# Designing an antibody Fv against a putative Fis-like DNA-binding protein

The target is a putative Fis-like DNA-binding protein from Pseudomonadota: MSKESIQEVVTKSLEEYFNDLGEQQPSNIYDMVVMTVERPILQVVMHRADGNQSHAAQMLGINRNTLRKKLQEHGLL

The starting Fv, with each chain numbered sequentially: VH: QVQLQQWGAGLLKPSETLSLTCAVYGGSIRVHYWSWIRQPPGKGLEWIGEINHSGSTNYNPSLKSRVTMSVDTSKNQFSLKVSSVTAADTAVYFCARLDDLMGGMDVWGKGTTVTVSS VL: QSVLTQPPSASGTPGQRVSISCSGSSSNDELGPVWWYQQLPGTAPKLLIFNSRLRPSGVPDRFSGSKSGTSASLAISGLRSEDEADYYCAAWDSSLRAWVFGTGTKVTVL

The two are predicted to dock like this:
């Protein structure tokens, strides 16, 4: 009851989003969810890498240029 | 559609405690964080704090010594208390929903004017 | 406490584009994601832009947001008389664990 998976939390949040829309058309769902989840992923991994972008990129499985763009978007440089 | 209705006493004397309540209609208080924001006359917005359904809070450090927020899940309501008020606490007070997907305050109450007399 | 600085005013004629900046005060830190709020006279603020560049449903696409380095910008294209309002940026300050609002910009339509 008190222990919710990431899947359950995302599902509940999206269902509430649709319930709130009324007659409005949904928009930006993919980016809305991805940016919300992406920020804490980057924060945790950068902390574990002691701020080393090359090490964090290796841990995340993405190239350094991609990581740098994401860090800039989230204000984590 | 989610709507917020807020109420509380609007005229206080110095040293009294400000007490405001916000009720959530058309949605559950068990999702999101719930915020209080104030705006002194002719001035900008100041975030006071936030609370979730489990009672977890974050308060603006400039106010935290005087601020207490609470939640009543059975009534779908959350509340703000500001102790030891002065004229500097005169403002319009808003409640708002901090939406967990947009990460911002997407639904607002209409505001309550609070005046602290001398 | 962090400060988000905005110009106190901006103006344009109907149909023009108006831009509002939002700048952080820290010289060493990049600005995090920014939210924009519109406040019409006598009303509560309304969320206009989230995560620097995304629009909630129902917000016209003539409102757009961007972020670069230590500043963010809100642009209003095709300016209309109903856009006359106060505009506030906001960001979460993780060291304070608090929301910080910008100083506010009054947009006037001439």

All structures and outcomes here are computed predictions, untested by experiment.

## Light CDR-L2 and heavy CDR-H3

Problem: Light Leu54 rests against target Asp31. Is the Leu54His mutant predicted to be a worse binder than the starting design?

Solution: Yes, far worse. No reliable pose emerges, so contacts cannot explain the loss. Leucine stays.

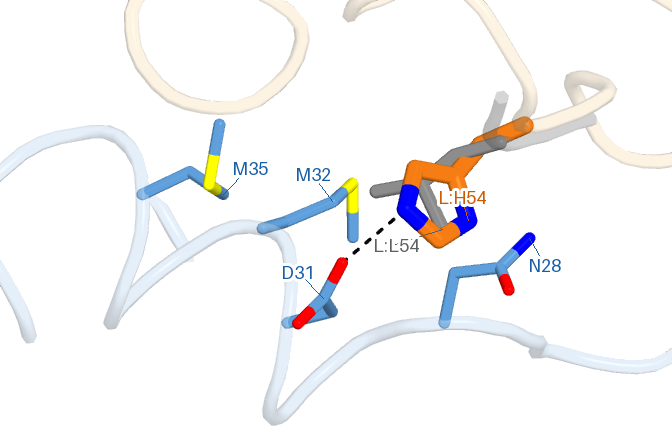
Light Leu54His, with the old side chain gray, the new one orange, and target Asn28, Asp31, Met32 and Met35 blue. Each close-up shows one of several predicted models, with close polar atoms joined by dashes; the text goes by what most predictions agree on, which may be fewer bonds.

Problem: Does light Leu54Phe, at the same contact with target Asp31, sacrifice predicted binding strength?

Solution: Yes, modelled strength falls, and leucine stays. The pose is again uncertain, but both results suggest that a ring fits here less well than an aliphatic side chain.

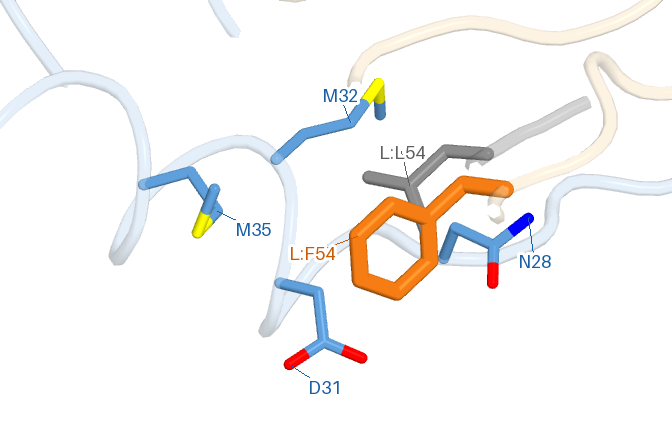
Light Leu54Phe, with target Asn28, Asp31, Met32 and Met35.

Problem: Heavy Leu101 packs against target Ser13, Leu14 and Met32, and its backbone hydrogen-bonds to target Thr36. Would you expect Leu101Ile to make the binder stick better?

Solution: No, predicted binding is far worse, and the mutant cannot be placed with confidence. Isoleucine is just as hydrophobic but branches nearer the backbone, so shape probably matters. Leucine is kept.

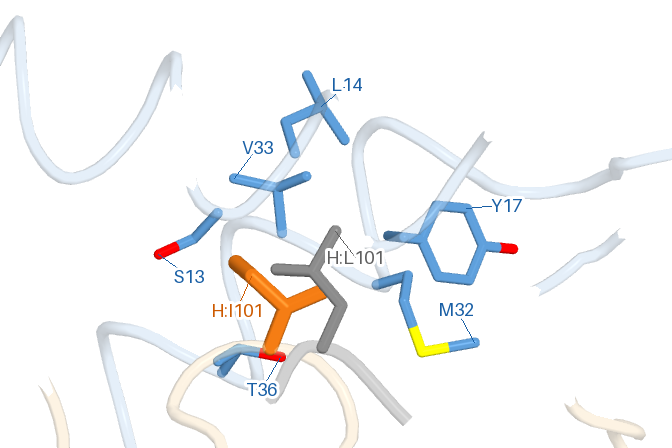
Heavy Leu101Ile, with target Ser13, Leu14, Met32 and Thr36.

Problem: Light Asn51 lies against target Met35. Does the Asn51Tyr mutant gain or lose predicted affinity?

Solution: It gains a great deal in the prediction and becomes the best design so far. Tyrosine keeps the Met35 contact and adds a hydrogen bond to target Thr36, probably because its ring can cover the methionine while its hydroxyl reaches farther. Elsewhere, light Lys67 meets target Glu73, heavy Met102 leaves target Met32, and light Ser57 loses its hydrogen bond to target Tyr17.

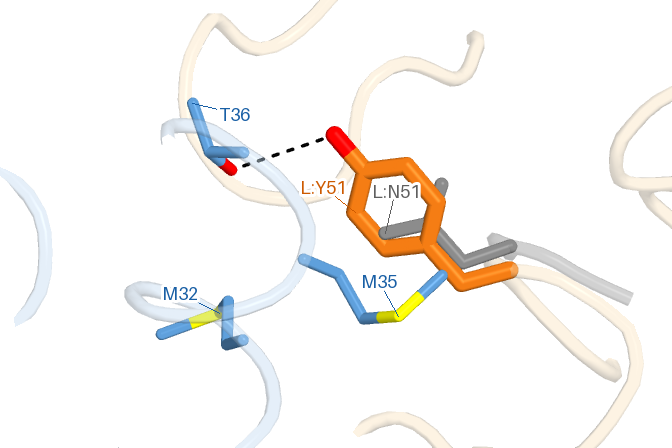
Light Asn51Tyr, with target Met32, Met35 and Thr36.

Problem: Heavy Leu101 sits among target Ser13, Leu14 and Met32. Is the Leu101Gln mutant expected to bind worse than the best design so far?

Solution: Yes, predicted binding is far worse, and leucine remains. There is no dependable pose to inspect, though a polar amide may be poorly suited to these largely hydrophobic neighbors.

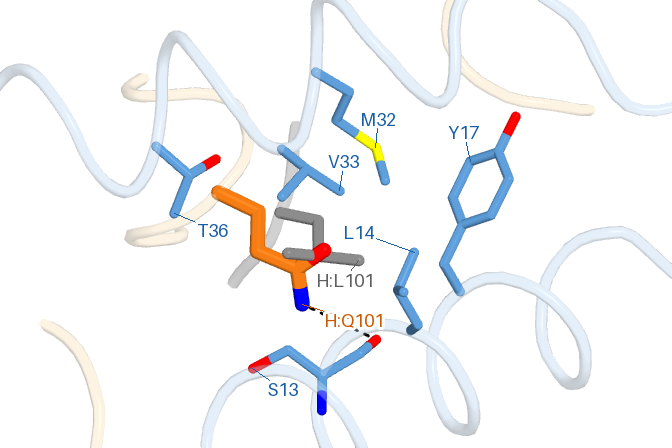
Heavy Leu101Gln, with target Ser13, Leu14, Met32 and Thr36.

Problem: Heavy Asp100 hydrogen-bonds to target Ser13. Does Asp100Glu sacrifice modelled binding strength?

Solution: Yes, predicted strength drops, so aspartate stays. Glutamate loses the bond and only grazes target Val9, Ser13 and Thr36. The charge is the same, so the extra length probably misplaces the carboxylate.

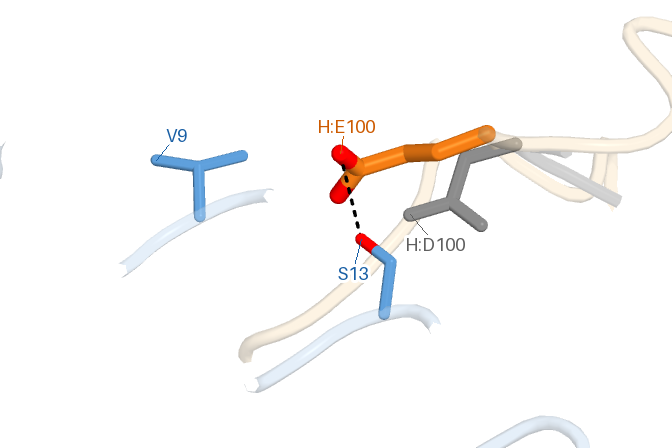
Heavy Asp100Glu, with target Val9 and Ser13.

Problem: Light Tyr51 touches target Met35 and hydrogen-bonds to target Thr36. In your view, does Tyr51Arg improve predicted binding?

Solution: No, it makes modelled binding far worse, and tyrosine stays. Arginine keeps both contacts. Light Lys67 leaves target Glu73, while heavy Val2 meets target Asp20 and light Ser57 regains its bond to target Tyr17. These shifts do not explain so large a loss; perhaps a ring suits the methionine better than a flexible, charged chain.

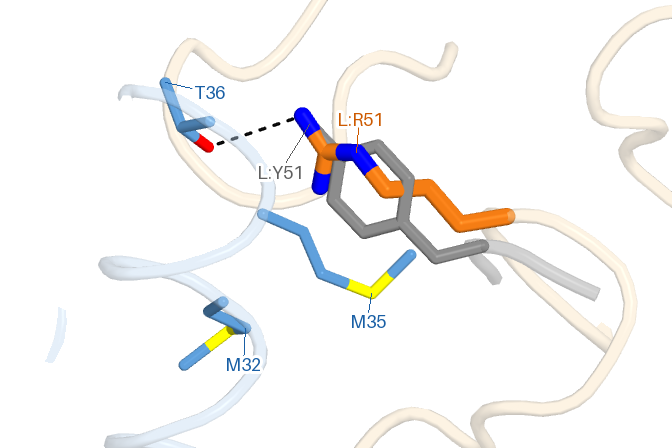
Light Tyr51Arg, with target Met32, Met35 and Thr36.

Problem: Heavy Asp99 lies near target Asp20, another negative charge. Does the Asp99His mutant gain or lose computed affinity?

Solution: It gains predicted affinity, and the replacement is carried forward. Histidine makes only faint contact with target Asp20, so the benefit likely comes from relieving repulsion.

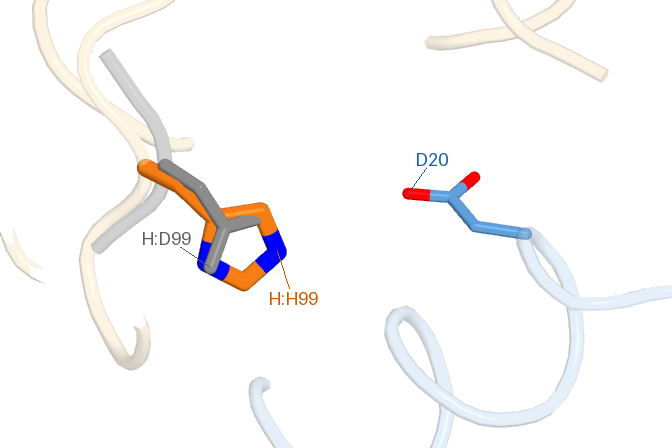
Heavy Asp99His, with target Asp20.

## Around target Met32 and Asn28

Problem: Light Phe50, a framework residue, presses on target Met32. Is the Phe50His mutant a worse binder in the prediction than the best design so far?

Solution: Yes, it is predicted to bind worse, so phenylalanine stays. Histidine still touches target Met32, light Leu54 now does too, and the light Arg55 backbone gains a hydrogen bond to target Ser27. The smaller, more polar ring is probably a poorer partner for methionine despite these additions.

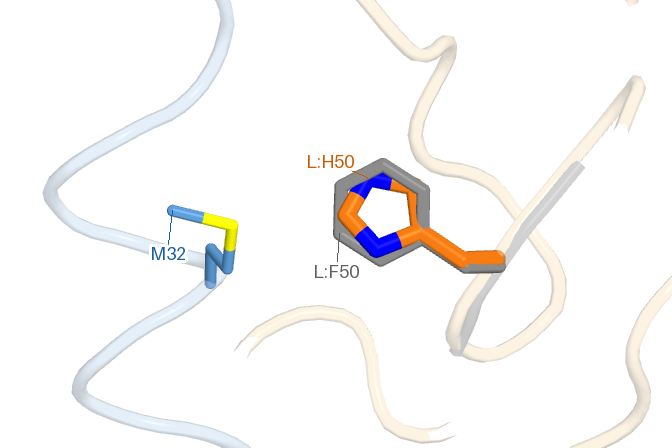
Light Phe50His, with target Met32.

Problem: Heavy Leu101 contacts target Ser13, Leu14, Met32 and Thr36. Does Leu101Lys give up predicted binding strength?

Solution: Yes, computed strength declines, and leucine is retained. Lysine keeps the target Ser13, Met32 and Thr36 contacts, hydrogen-bonds to Ser13, trades target Leu14 for Tyr17, and forms a salt bridge with target Glu16. However, heavy His32 comes off Glu16, light Tyr51 loses its bond to Thr36, and light Lys67 leaves target Glu73. The new polar contacts apparently fail to repay these losses.

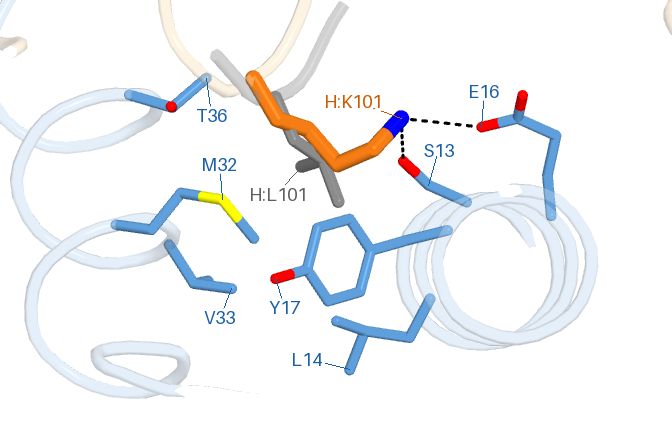
Heavy Leu101Lys, with target Ser13, Leu14, Glu16, Tyr17 and Met32.

Problem: Light Arg55 hydrogen-bonds through its backbone to target Asn28. Would you expect Arg55Tyr to tighten binding?

Solution: No, predicted binding worsens, and arginine stays. The backbone bond survives, so the contacts leave the loss unexplained.

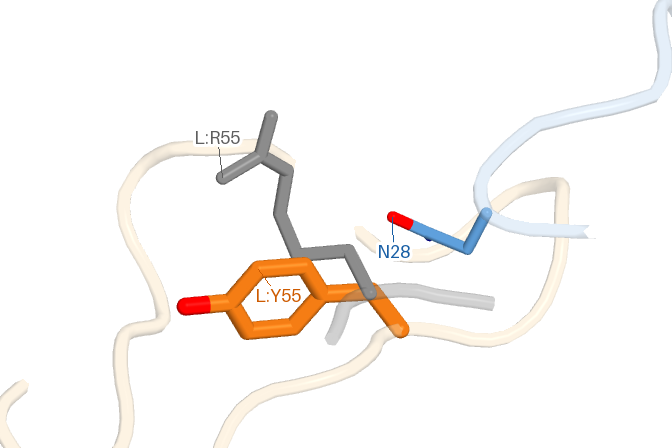
Light Arg55Tyr, with target Asn28.

## Light CDR-L1 and the target's C-terminus

Problem: Light Leu31 just brushes target Gln72 and Gly75. Does the Leu31Met mutant gain or lose modelled affinity?

Solution: Neither; predicted affinity is about the same, and leucine stays. Methionine brushes the same residues, suggesting that neither side chain contributes much.

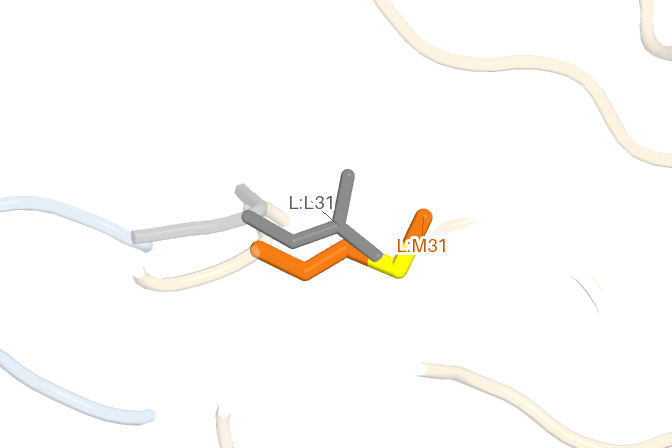
Light Leu31Met, with no target residue near enough to be drawn.

Problem: Light Glu30 rests on target Gly75 and Leu77. Is the Glu30Asn mutant predicted to bind worse than the best design so far?

Solution: No, modelled binding is about the same, and the replacement is not adopted. Asparagine keeps both contacts, although light Lys67 leaves target Glu73. The negative charge seems dispensable here.

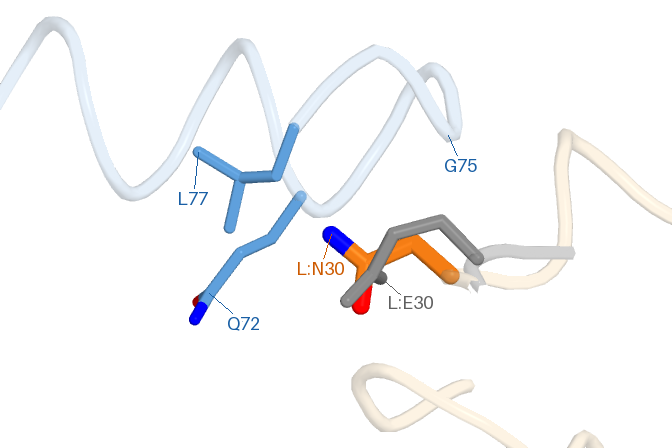
Light Glu30Asn, with target Gln72, Gly75 and Leu77.

## The heavy chain along target Ser13 to Glu16

Problem: Heavy Leu101 fits against target Ser13, Leu14 and Met32. Does Leu101Val sacrifice predicted binding strength?

Solution: Yes, modelled strength falls sharply, and leucine stays. No trustworthy pose results. Valine is shorter and, like isoleucine, branches beside the backbone, so it may be unable to reproduce leucine's fit.

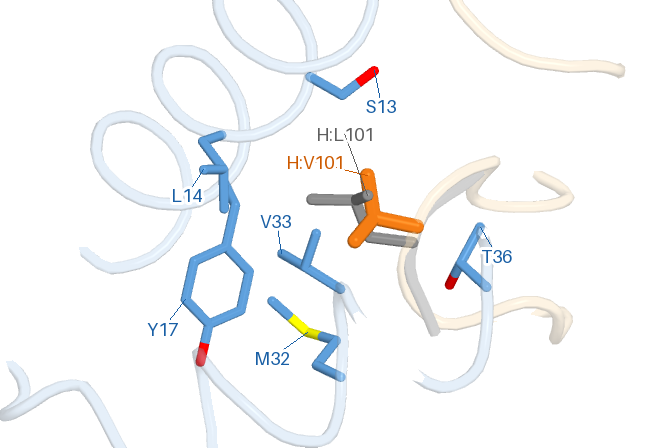
Heavy Leu101Val, with target Ser13, Leu14, Met32 and Thr36.

Problem: Heavy Val31, in CDR-H1, leans on target Glu16. Do you expect Val31Ser to make the binder stick better?

Solution: Yes, predicted binding improves, and this mutant becomes the best design so far. Serine hydrogen-bonds to Glu16, while light Ser57 loses contact with target Gln24. A hydroxyl likely suits the carboxylate better than valine's methyl groups do.

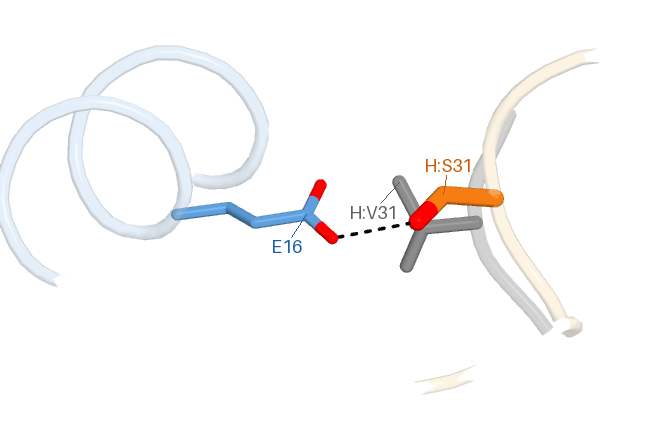
Heavy Val31Ser, with target Glu16.

## Light CDR-L2 at target Asn28

Problem: With heavy Ser31 in place, the light Arg55 backbone still bonds to target Asn28. Does Arg55Tyr gain or lose predicted affinity in this setting?

Solution: It again loses computed affinity and is set aside. The backbone bond persists and offers no explanation, though the bulky ring may be awkward for this loop.

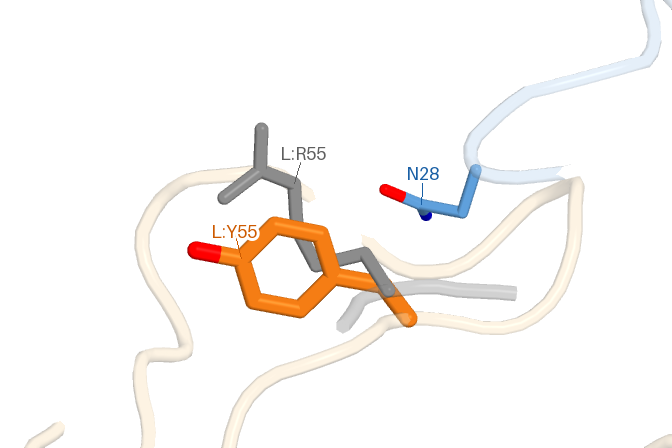
Light Arg55Tyr, with target Asn28.

Problem: Light Arg55Ser puts a small side chain at that backbone contact with target Asn28. Is this mutant expected to bind worse than the best design so far?

Solution: No, predicted binding is about the same, and arginine stays. Serine preserves the backbone bond, which suggests that arginine's charge and length are not needed.

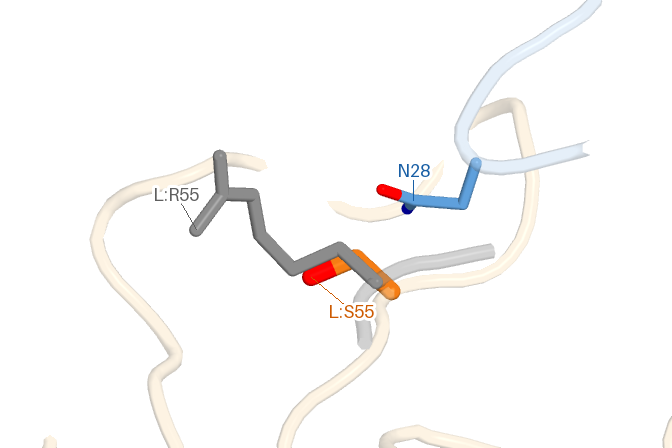
Light Arg55Ser, with target Asn28.

## The whole interface

The best design overall carries light Asn51Tyr, heavy Asp99His and heavy Val31Ser. It is predicted to bind far better than the start, with a confidently modelled interface.

Its sequence: VH: QVQLQQWGAGLLKPSETLSLTCAVYGGSIRSHYWSWIRQPPGKGLEWIGEINHSGSTNYNPSLKSRVTMSVDTSKNQFSLKVSSVTAADTAVYFCARLHDLMGGMDVWGKGTTVTVSS VL: QSVLTQPPSASGTPGQRVSISCSGSSSNDELGPVWWYQQLPGTAPKLLIFYSRLRPSGVPDRFSGSKSGTSASLAISGLRSEDEADYYCAAWDSSLRAWVFGTGTKVTVL

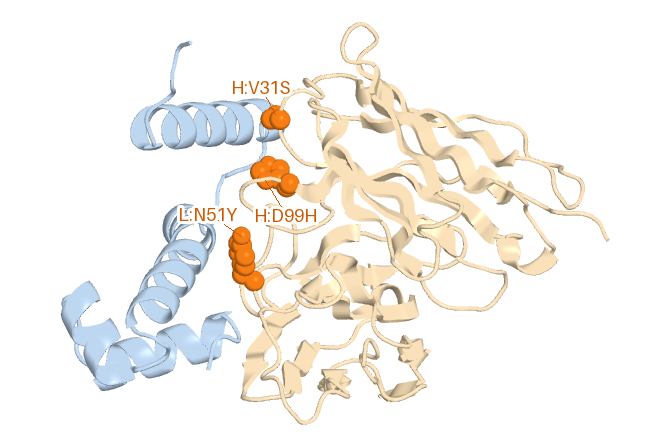
The final complex, with the target pale blue, the binder pale orange, and side chains that differ from the start as orange spheres.

The predictions favor hydrophobic side chains of particular shapes against the target's helices: leucine at heavy 101 against target Leu14 and Met32, phenylalanine at light 50 against Met32, and tyrosine at light 51 across target Met35 and Thr36. At light 54, beside target Asp31, they prefer leucine to either ring tried.

Near the target's acidic residues, they favor a small hydrogen-bond donor at heavy 31, facing target Glu16, and histidine over aspartate at heavy 99, near target Asp20. The final model also has salt bridges from heavy Arg97 to target Asp20 and from light Arg53 to target Asp31 and Glu73, though no mutant tests them.

Asparagine at light 30, methionine at light 31 and serine at light 55 appear to be tolerated. The predictions argue against isoleucine, valine, glutamine or lysine at heavy 101, the longer acid at heavy 100, histidine at light 50, arginine at light 51 and tyrosine at light 55.